User: How can a small protein satisfy an exposed strand's backbone hydrogen bonds while also covering greasy side chains flanked by lysines? That is the problem at this site on a resolvase/invertase-type recombinase catalytic domain-containing protein from Agathobacter.

Target: MSRGRKEIKPVRCIAYLSVFGHDREVTTYEKNQLKKIREYTQANNIELIRICHKDILGQEAVDAHFAKIAKLIEEGKAEGVIVLDMRTVSKELINAYKKVGMVKAAGGRIFSVRDGELGMNLRKFA

Starting minibinder: MSEREFLRELRRILREELRELRESGLRGFEAEFVNINPNAPGAGYRYQFSEDNFEEFFEFILPHAPYLARQYPGSRLARLVRRYERR

The two are predicted to dock like this:
């Protein structure tokens, strides 16, 4: 409803990009990710306020990056995080989806260009 | 409470939850990652936890604990999280 949205501000997000290697292909890969992320943000009322790059040298760096993102969200300096695809966060998807928990625990929103805005349900199964 | 104590209590509660489910005829918990748009299919990623993969359950729940505590405020998990955050 357009009148009900007159003060709907964009969601302020940090982009988290995958970085593999340190050659020309890494730079092109980052540019392609960012292009797709910007297209998504323009279509979905999201403002990119910062770009964070995955450090290919260690998994500890990914955890530290998301801890910093969560802290910024807790402090009100960002409202969410956006990635191209959860596989850009970790090759083991369970580890990538643990980051959904970190962002949600901080009160933030998490977006995947591939899958949209992510949530998590925990339910009993037989 | 200390972090070490929190982690020990979290493990105890999660083991008890899984045991109680098994005793009631269920196999465990499933995490389902969904697009929060109600008209869209989910993200397609689901992961199942039972007593057989408890360490994966614990490691998964830990970063989600504050979020799950807000979703299930009367749960044992929620009471533990609130105790830890108030210290």
């Amino acid at each position: 409803m357009s009148r009900g949205r007159k003060e709907i501000k964009p969601v302020r997000c940090i982009a988290y990009l995958s970085v593999f290697g340190h050659d020309r292909e890494v730079t092109t890969y980052e540019k392609n990710q960012l292009k797709k992320i910007r297209e998504y943000t323009q279509a979905n009322n999201i403002e990119l306020i910062r770009i964070c790059h995955k450090d290919i040298l260690g998994q500890e760096a990914v955890d530290a990056h998301f801890a910093k993102i969560a802290k910024l969200i807790e402090e009100g300096k960002a409202e969410g995080v956006i990635v191209l695809d959860m596989r850009t966060v970790s090759k083991e998807l369970i580890n990538a989806y643990k980051k959904v928990g970190m962002v949600k625990a901080a009160g933030g929103r998490i977006f995947s260009v591939r899958d949209g805005e992510l949530g998590m349900n925990l339910r009993k199964f037989a | 409470m200390s972090e070490r104590e929190f982690l020990r209590e979290l493990r105890r509660i999660l083991r008890e939850e899984l045991r109680e489910l098994r005793e009631s005829g269920l196999r465990g918990f499933e995490a389902e990652f969904v697009n929060i748009n109600p008209n869209a299919p989910g993200a397609g990623y689901r992961y199942q936890f039972s007593e057989d993969n408890f360490e994966e359950f614990f490691e998964f729940i830990l970063p989600h604990a504050p979020y799950l505590a807000r979703q299930y405020p009367g749960s044992r998990l929620a009471r533990l999280v609130r105790r830890y955050e108030r210290r």

Expert: The binder's first strand pairs with the target's strand from G119 to F125, while its second strand and second helix cover the target's helical face from L93 to A105. All structures and binding effects here are computed, so experiments might show otherwise. Each round mutates the best design so far, called the reference.

User: What does F60W do in the binder's second helix?

Expert: F60 rests against target I94 and M120. The mutation is predicted to impair binding severely. Tryptophan keeps M120 but trades I94 for L122, and binder A31 and Y45 lose interactions too. The larger ring probably disturbs the surrounding fit.

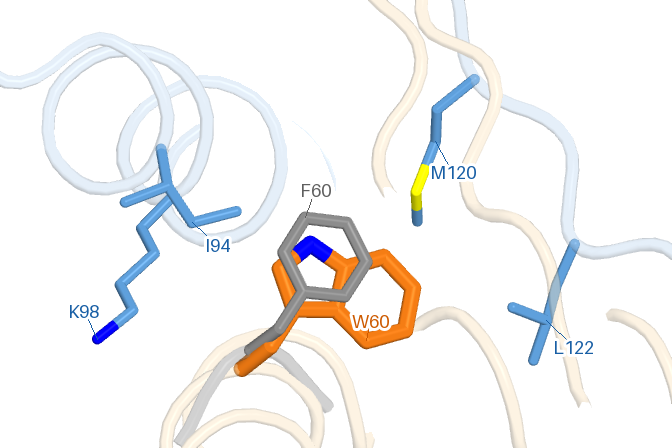
F60W near target I94, K98, M120 and L122, with the old side chain gray, the new orange and target residues blue. Throughout, dashed lines are the polar contacts of just the one model drawn; only those that persist from model to model count as bonds in the text.

User: What about L68Y with Q71M?

Expert: In the same helix, L68 contacts target M120 and L122, while Q71 grazes M120. The pair is predicted to be strongly deleterious. No reliable bound arrangement emerges, so contacts cannot explain the loss or assign it to either mutation.

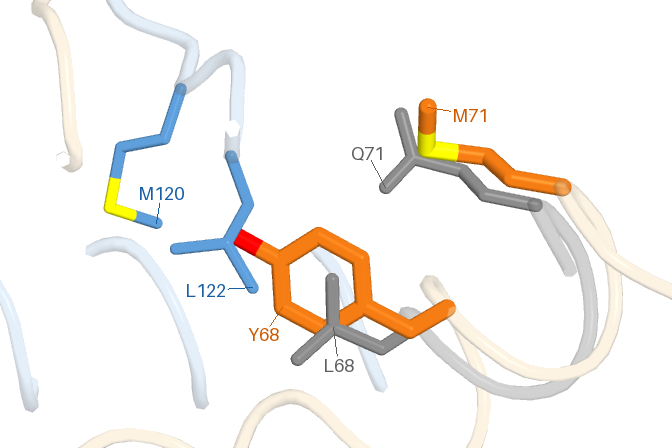
L68Y and Q71M beside target M120 and L122.

User: How does R70M fare?

Expert: R70, also in that helix, hydrogen-bonds to the backbone of target K104. Methionine is predicted to impair binding. It only brushes K104, and its inability to donate that bond is the likely cost.

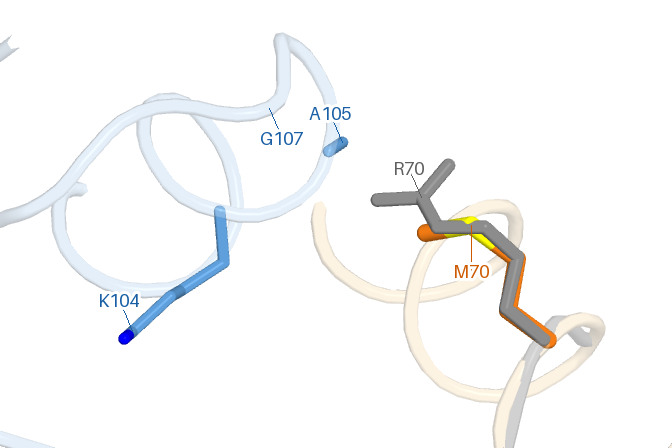
R70M with target K104, A105 and G107.

User: And R70H?

Expert: This replaces the same arginine bonded to target K104, and it too is predicted to be deleterious. Histidine makes no lasting target contact. It can donate hydrogen bonds, but presumably lacks the reach.

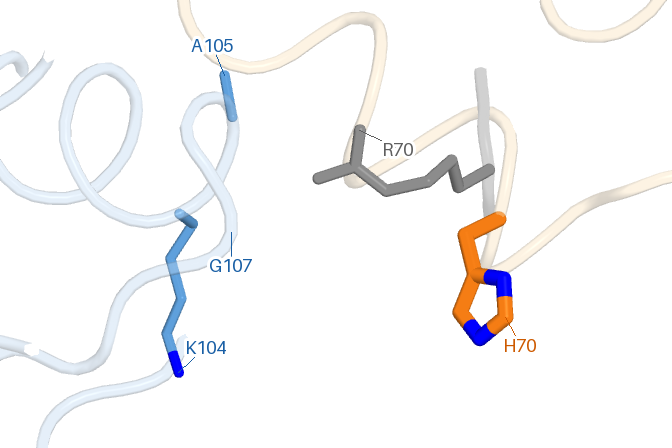
R70H with target K104, A105 and G107.

User: What happens with G28D and Y67R?

Expert: G28, in the first strand, pairs its backbone with target F125, and helical Y67 lies against target K104 and M120. Together the mutations are predicted to impair binding greatly, and the binder cannot be placed with confidence. Aspartate might disrupt strand pairing, or arginine might repel K104, but neither is tested alone.

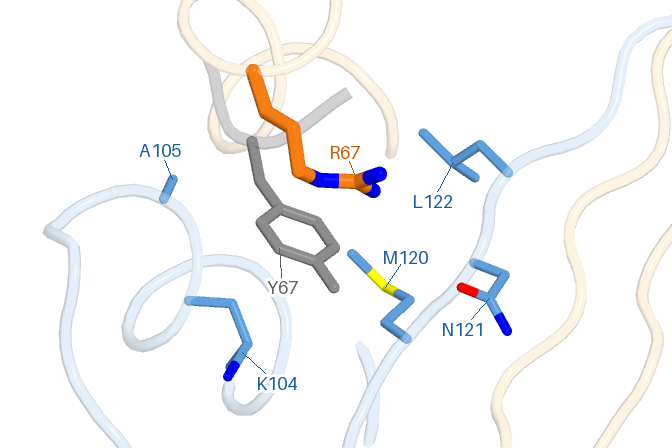
Y67R amid target K104, A105, M120 and L122.

User: What about I36V with Q48R?

Expert: Loop residue I36 touches target E117 and shares a backbone hydrogen bond with it, while Q48, in the second strand, meets target F125. This pair is predicted to improve binding and becomes the reference. Both new residues keep those interactions, and binder A31 loses contact with target M120. The contacts do not explain the gain, and neither mutation can claim it alone.

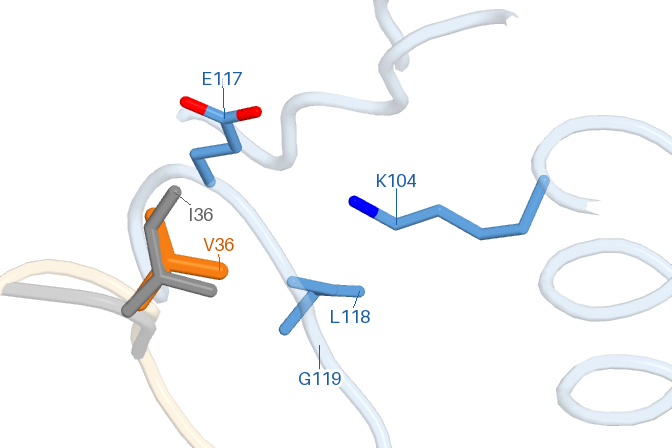
I36V near target K104, E117, L118 and G119.

User: What does Y47F change?

Expert: Y47, in the second strand, leans on target I94. Removing its hydroxyl is predicted to be beneficial, so F47 is carried forward. The ring now reaches target L93 and Y97 as well. Binder F49 takes over from Y45 and F60 against I94, and A31 regains target M120. A less polar ring may settle more easily into this hydrophobic patch.

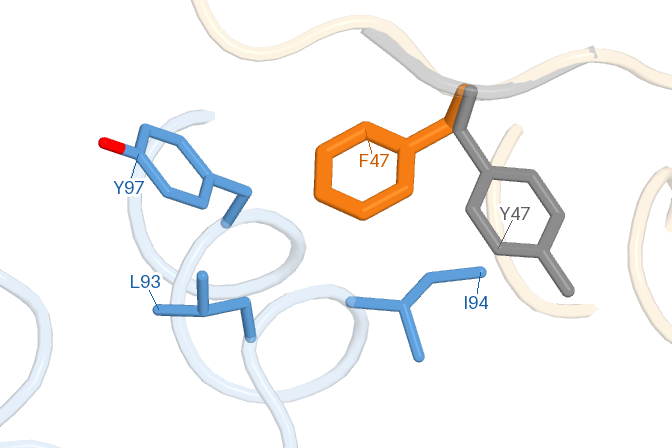
Y47F beside target L93, I94 and Y97.

User: How about F29Y with E32L?

Expert: In the first strand, F29 contacts target L122 and K124, while E32 pairs with target N121 through the backbone and forms a salt bridge with R123. The combination is predicted to be neutral, leaving the reference unchanged. The ring contacts and backbone bond survive, but the bridge goes. Binder E30 also bridges to R123, which may cushion the loss.

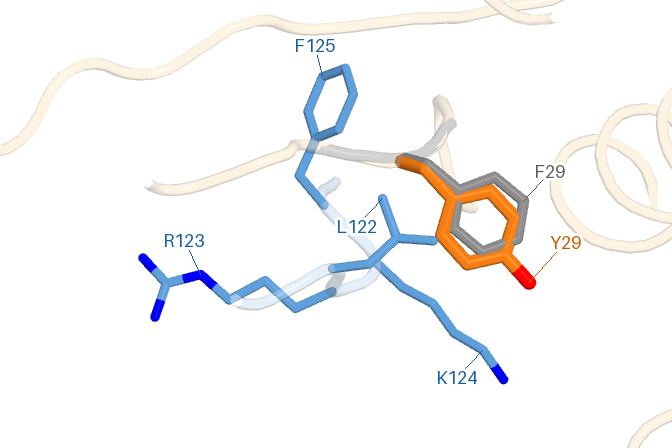
F29Y alongside target L122, R123, K124 and F125.

User: And Y72V?

Expert: From a loop, Y72 hydrogen-bonds to the backbone of target L122. Valine is predicted to leave binding about the same and is not kept. It has no persistent target contact, suggesting that the original bond adds little, perhaps because water can replace it.

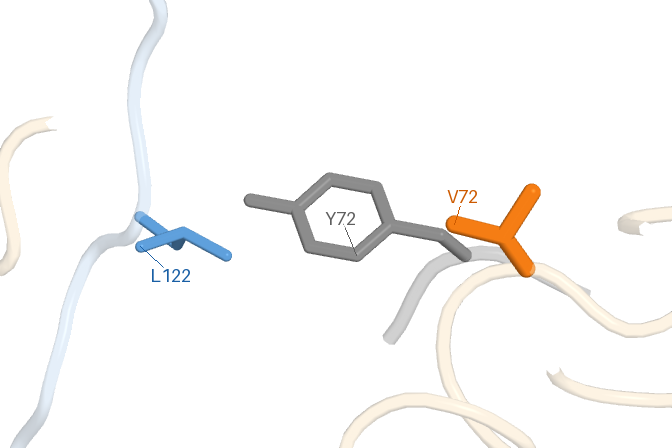
Y72V near target L122.

User: What does E32Q do by itself?

Expert: E32 has its backbone bond to target N121 and its salt bridge to R123. The amide is predicted to be neutral, so glutamate stays. Glutamine preserves the backbone bond and still touches R123. As with leucine, the charge here appears dispensable.

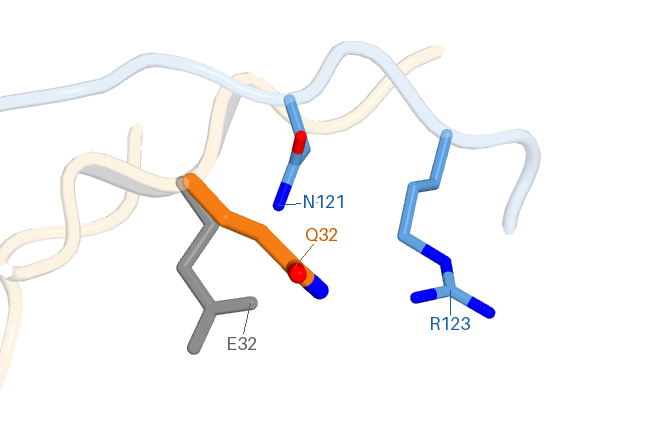
E32Q with target N121 and R123.

User: What about H64W?

Expert: H64, in the second helix, contacts target K98, G101 and M120 and hydrogen-bonds to the G101 backbone. Tryptophan is predicted to improve binding and joins the reference. It bonds to the backbone of target Y97 instead and spreads across V100, G101, K104 and M120. Binder V34 gains contact with target G119, while L68 loses M120. Because G101 has no side chain, it probably leaves a hollow that the broad indole fills while still donating a hydrogen bond.

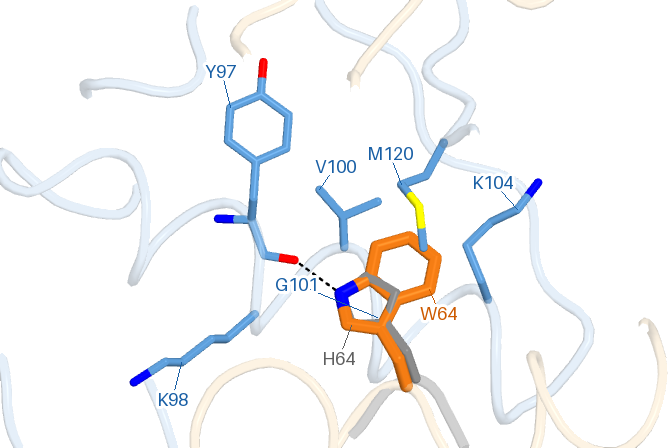
H64W among target Y97, K98, V100, G101, K104 and M120.

User: How does V34Y compare?

Expert: V34, in the first strand, touches target G119 and pairs with its backbone. Tyrosine is predicted to make little difference and is not adopted. It retains those interactions and adds target M120 and N121, so extra contact here apparently brings no net gain.

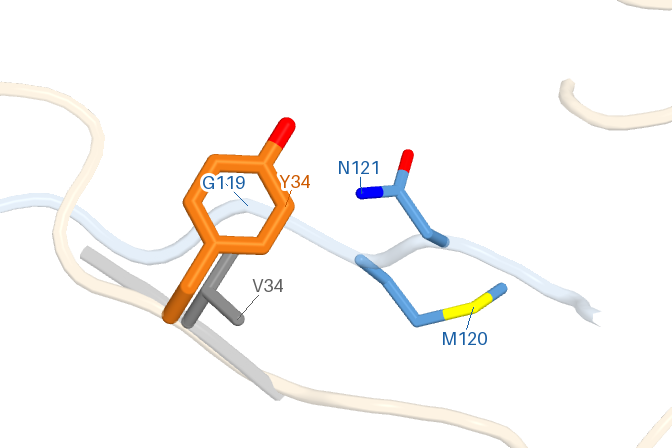
V34Y beside target G119, M120 and N121.

User: What happens with F60Y and Y67Q?

Expert: In the current reference, F60 only skims target I94, Y97, K98 and M120, and Y67 rests on target K104. The pair is predicted to be highly deleterious. Y60 sits more firmly against I94 and K98, whereas Q67 just grazes K104 and M120. Binder I61 and P63 gain contacts, but R70 loses a hydrogen bond to the backbone of target A105. Burying a hydroxyl or removing an aromatic ring could each be costly, and this round cannot separate them.

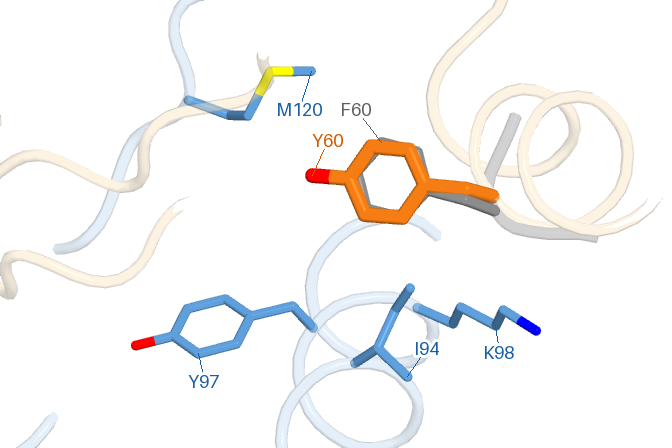
F60Y with target I94, Y97, K98 and M120.

User: What does L21G do in the first helix?

Expert: L21 lies against target K124. Removing its side chain is predicted to be neutral, and the reference stands. Glycine makes no stable target contact, so this interaction seems peripheral.

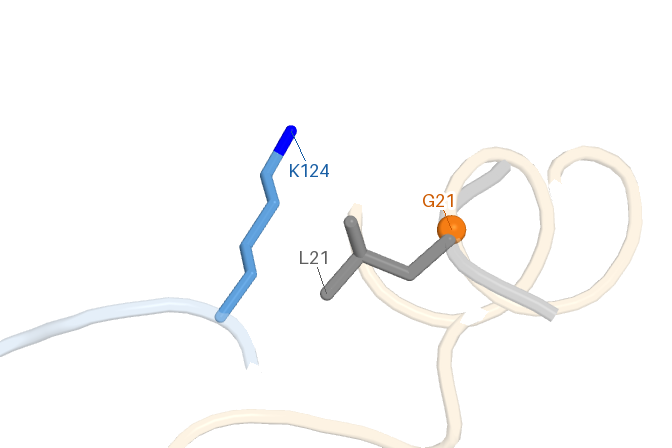
L21G near target K124.

User: And L21N?

Expert: Replacing the same leucine at target K124 with asparagine is predicted to leave binding essentially unchanged, so leucine remains. Asparagine makes only glancing contact, again suggesting a tolerant position.

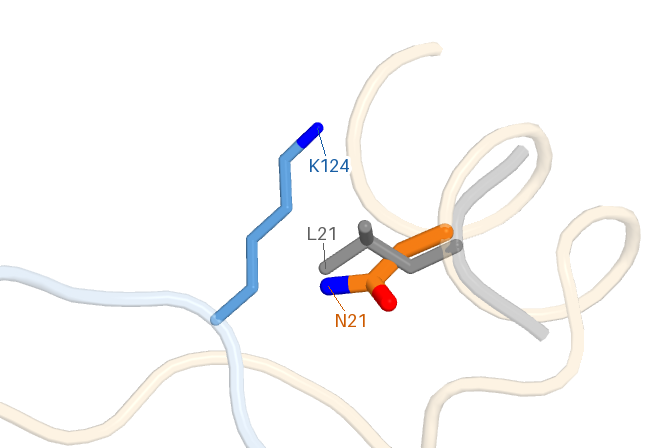
L21N near target K124.

User: What about F47R?

Expert: F47 covers target L93, I94 and Y97. Arginine is predicted to be neutral and is not retained. It touches only I94, but binder Y45 and F60 return to that residue as F49 leaves, and Y45 recovers its hydrogen bond to the I94 backbone. These neighbors may compensate, so hydrophobicity alone cannot explain the results at this position.

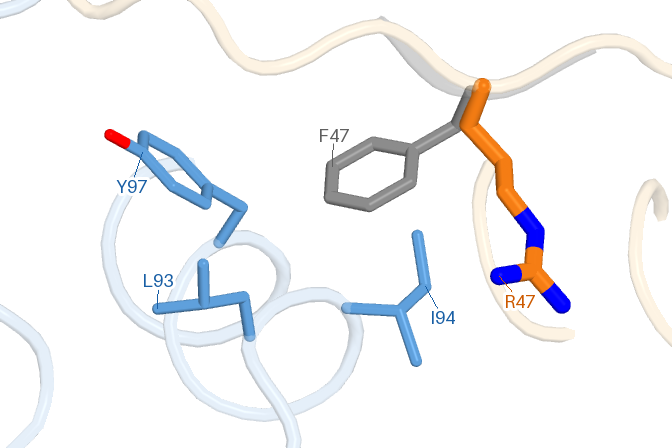
F47R beside target L93, I94 and Y97.

User: Which design comes out best overall?

Expert: The one carrying I36V, Y47F, Q48R and H64W. It is predicted to bind far better than the starting design, with a confidently modelled interface.

Its sequence: MSEREFLRELRRILREELRELRESGLRGFEAEFVNVNPNAPGAGYRFRFSEDNFEEFFEFILPWAPYLARQYPGSRLARLVRRYERR

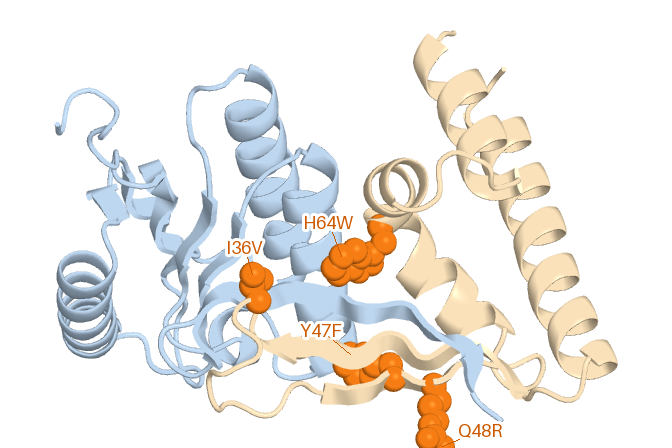
The whole final complex, with the target pale blue, the binder pale orange and side chains that differ from the start as orange spheres.

User: So what does this target want from a binder?

Expert: The predictions favor backbone pairing from binder R27 to V36 along target E117 to F125, with a helix covering the adjoining face. On that helix, they favor a broad aromatic hydrogen-bond donor at 64, over target G101, and a long donor, arginine, at 70, reaching the backbone of target K104 and A105. At binder 47, near target I94, phenylalanine is preferred to tyrosine, though arginine does about as well. V36 and R48 are supported only as a pair. Binder positions 21, 32, 34 and 72 tolerate the substitutions tried, as does 29 when changed alongside 32.

The predictions argue against tryptophan at 60 and methionine or histidine at 70. They also favor keeping binder G28, F60, Y67, L68 and Q71, although, apart from F60W, that evidence comes entirely from paired mutations.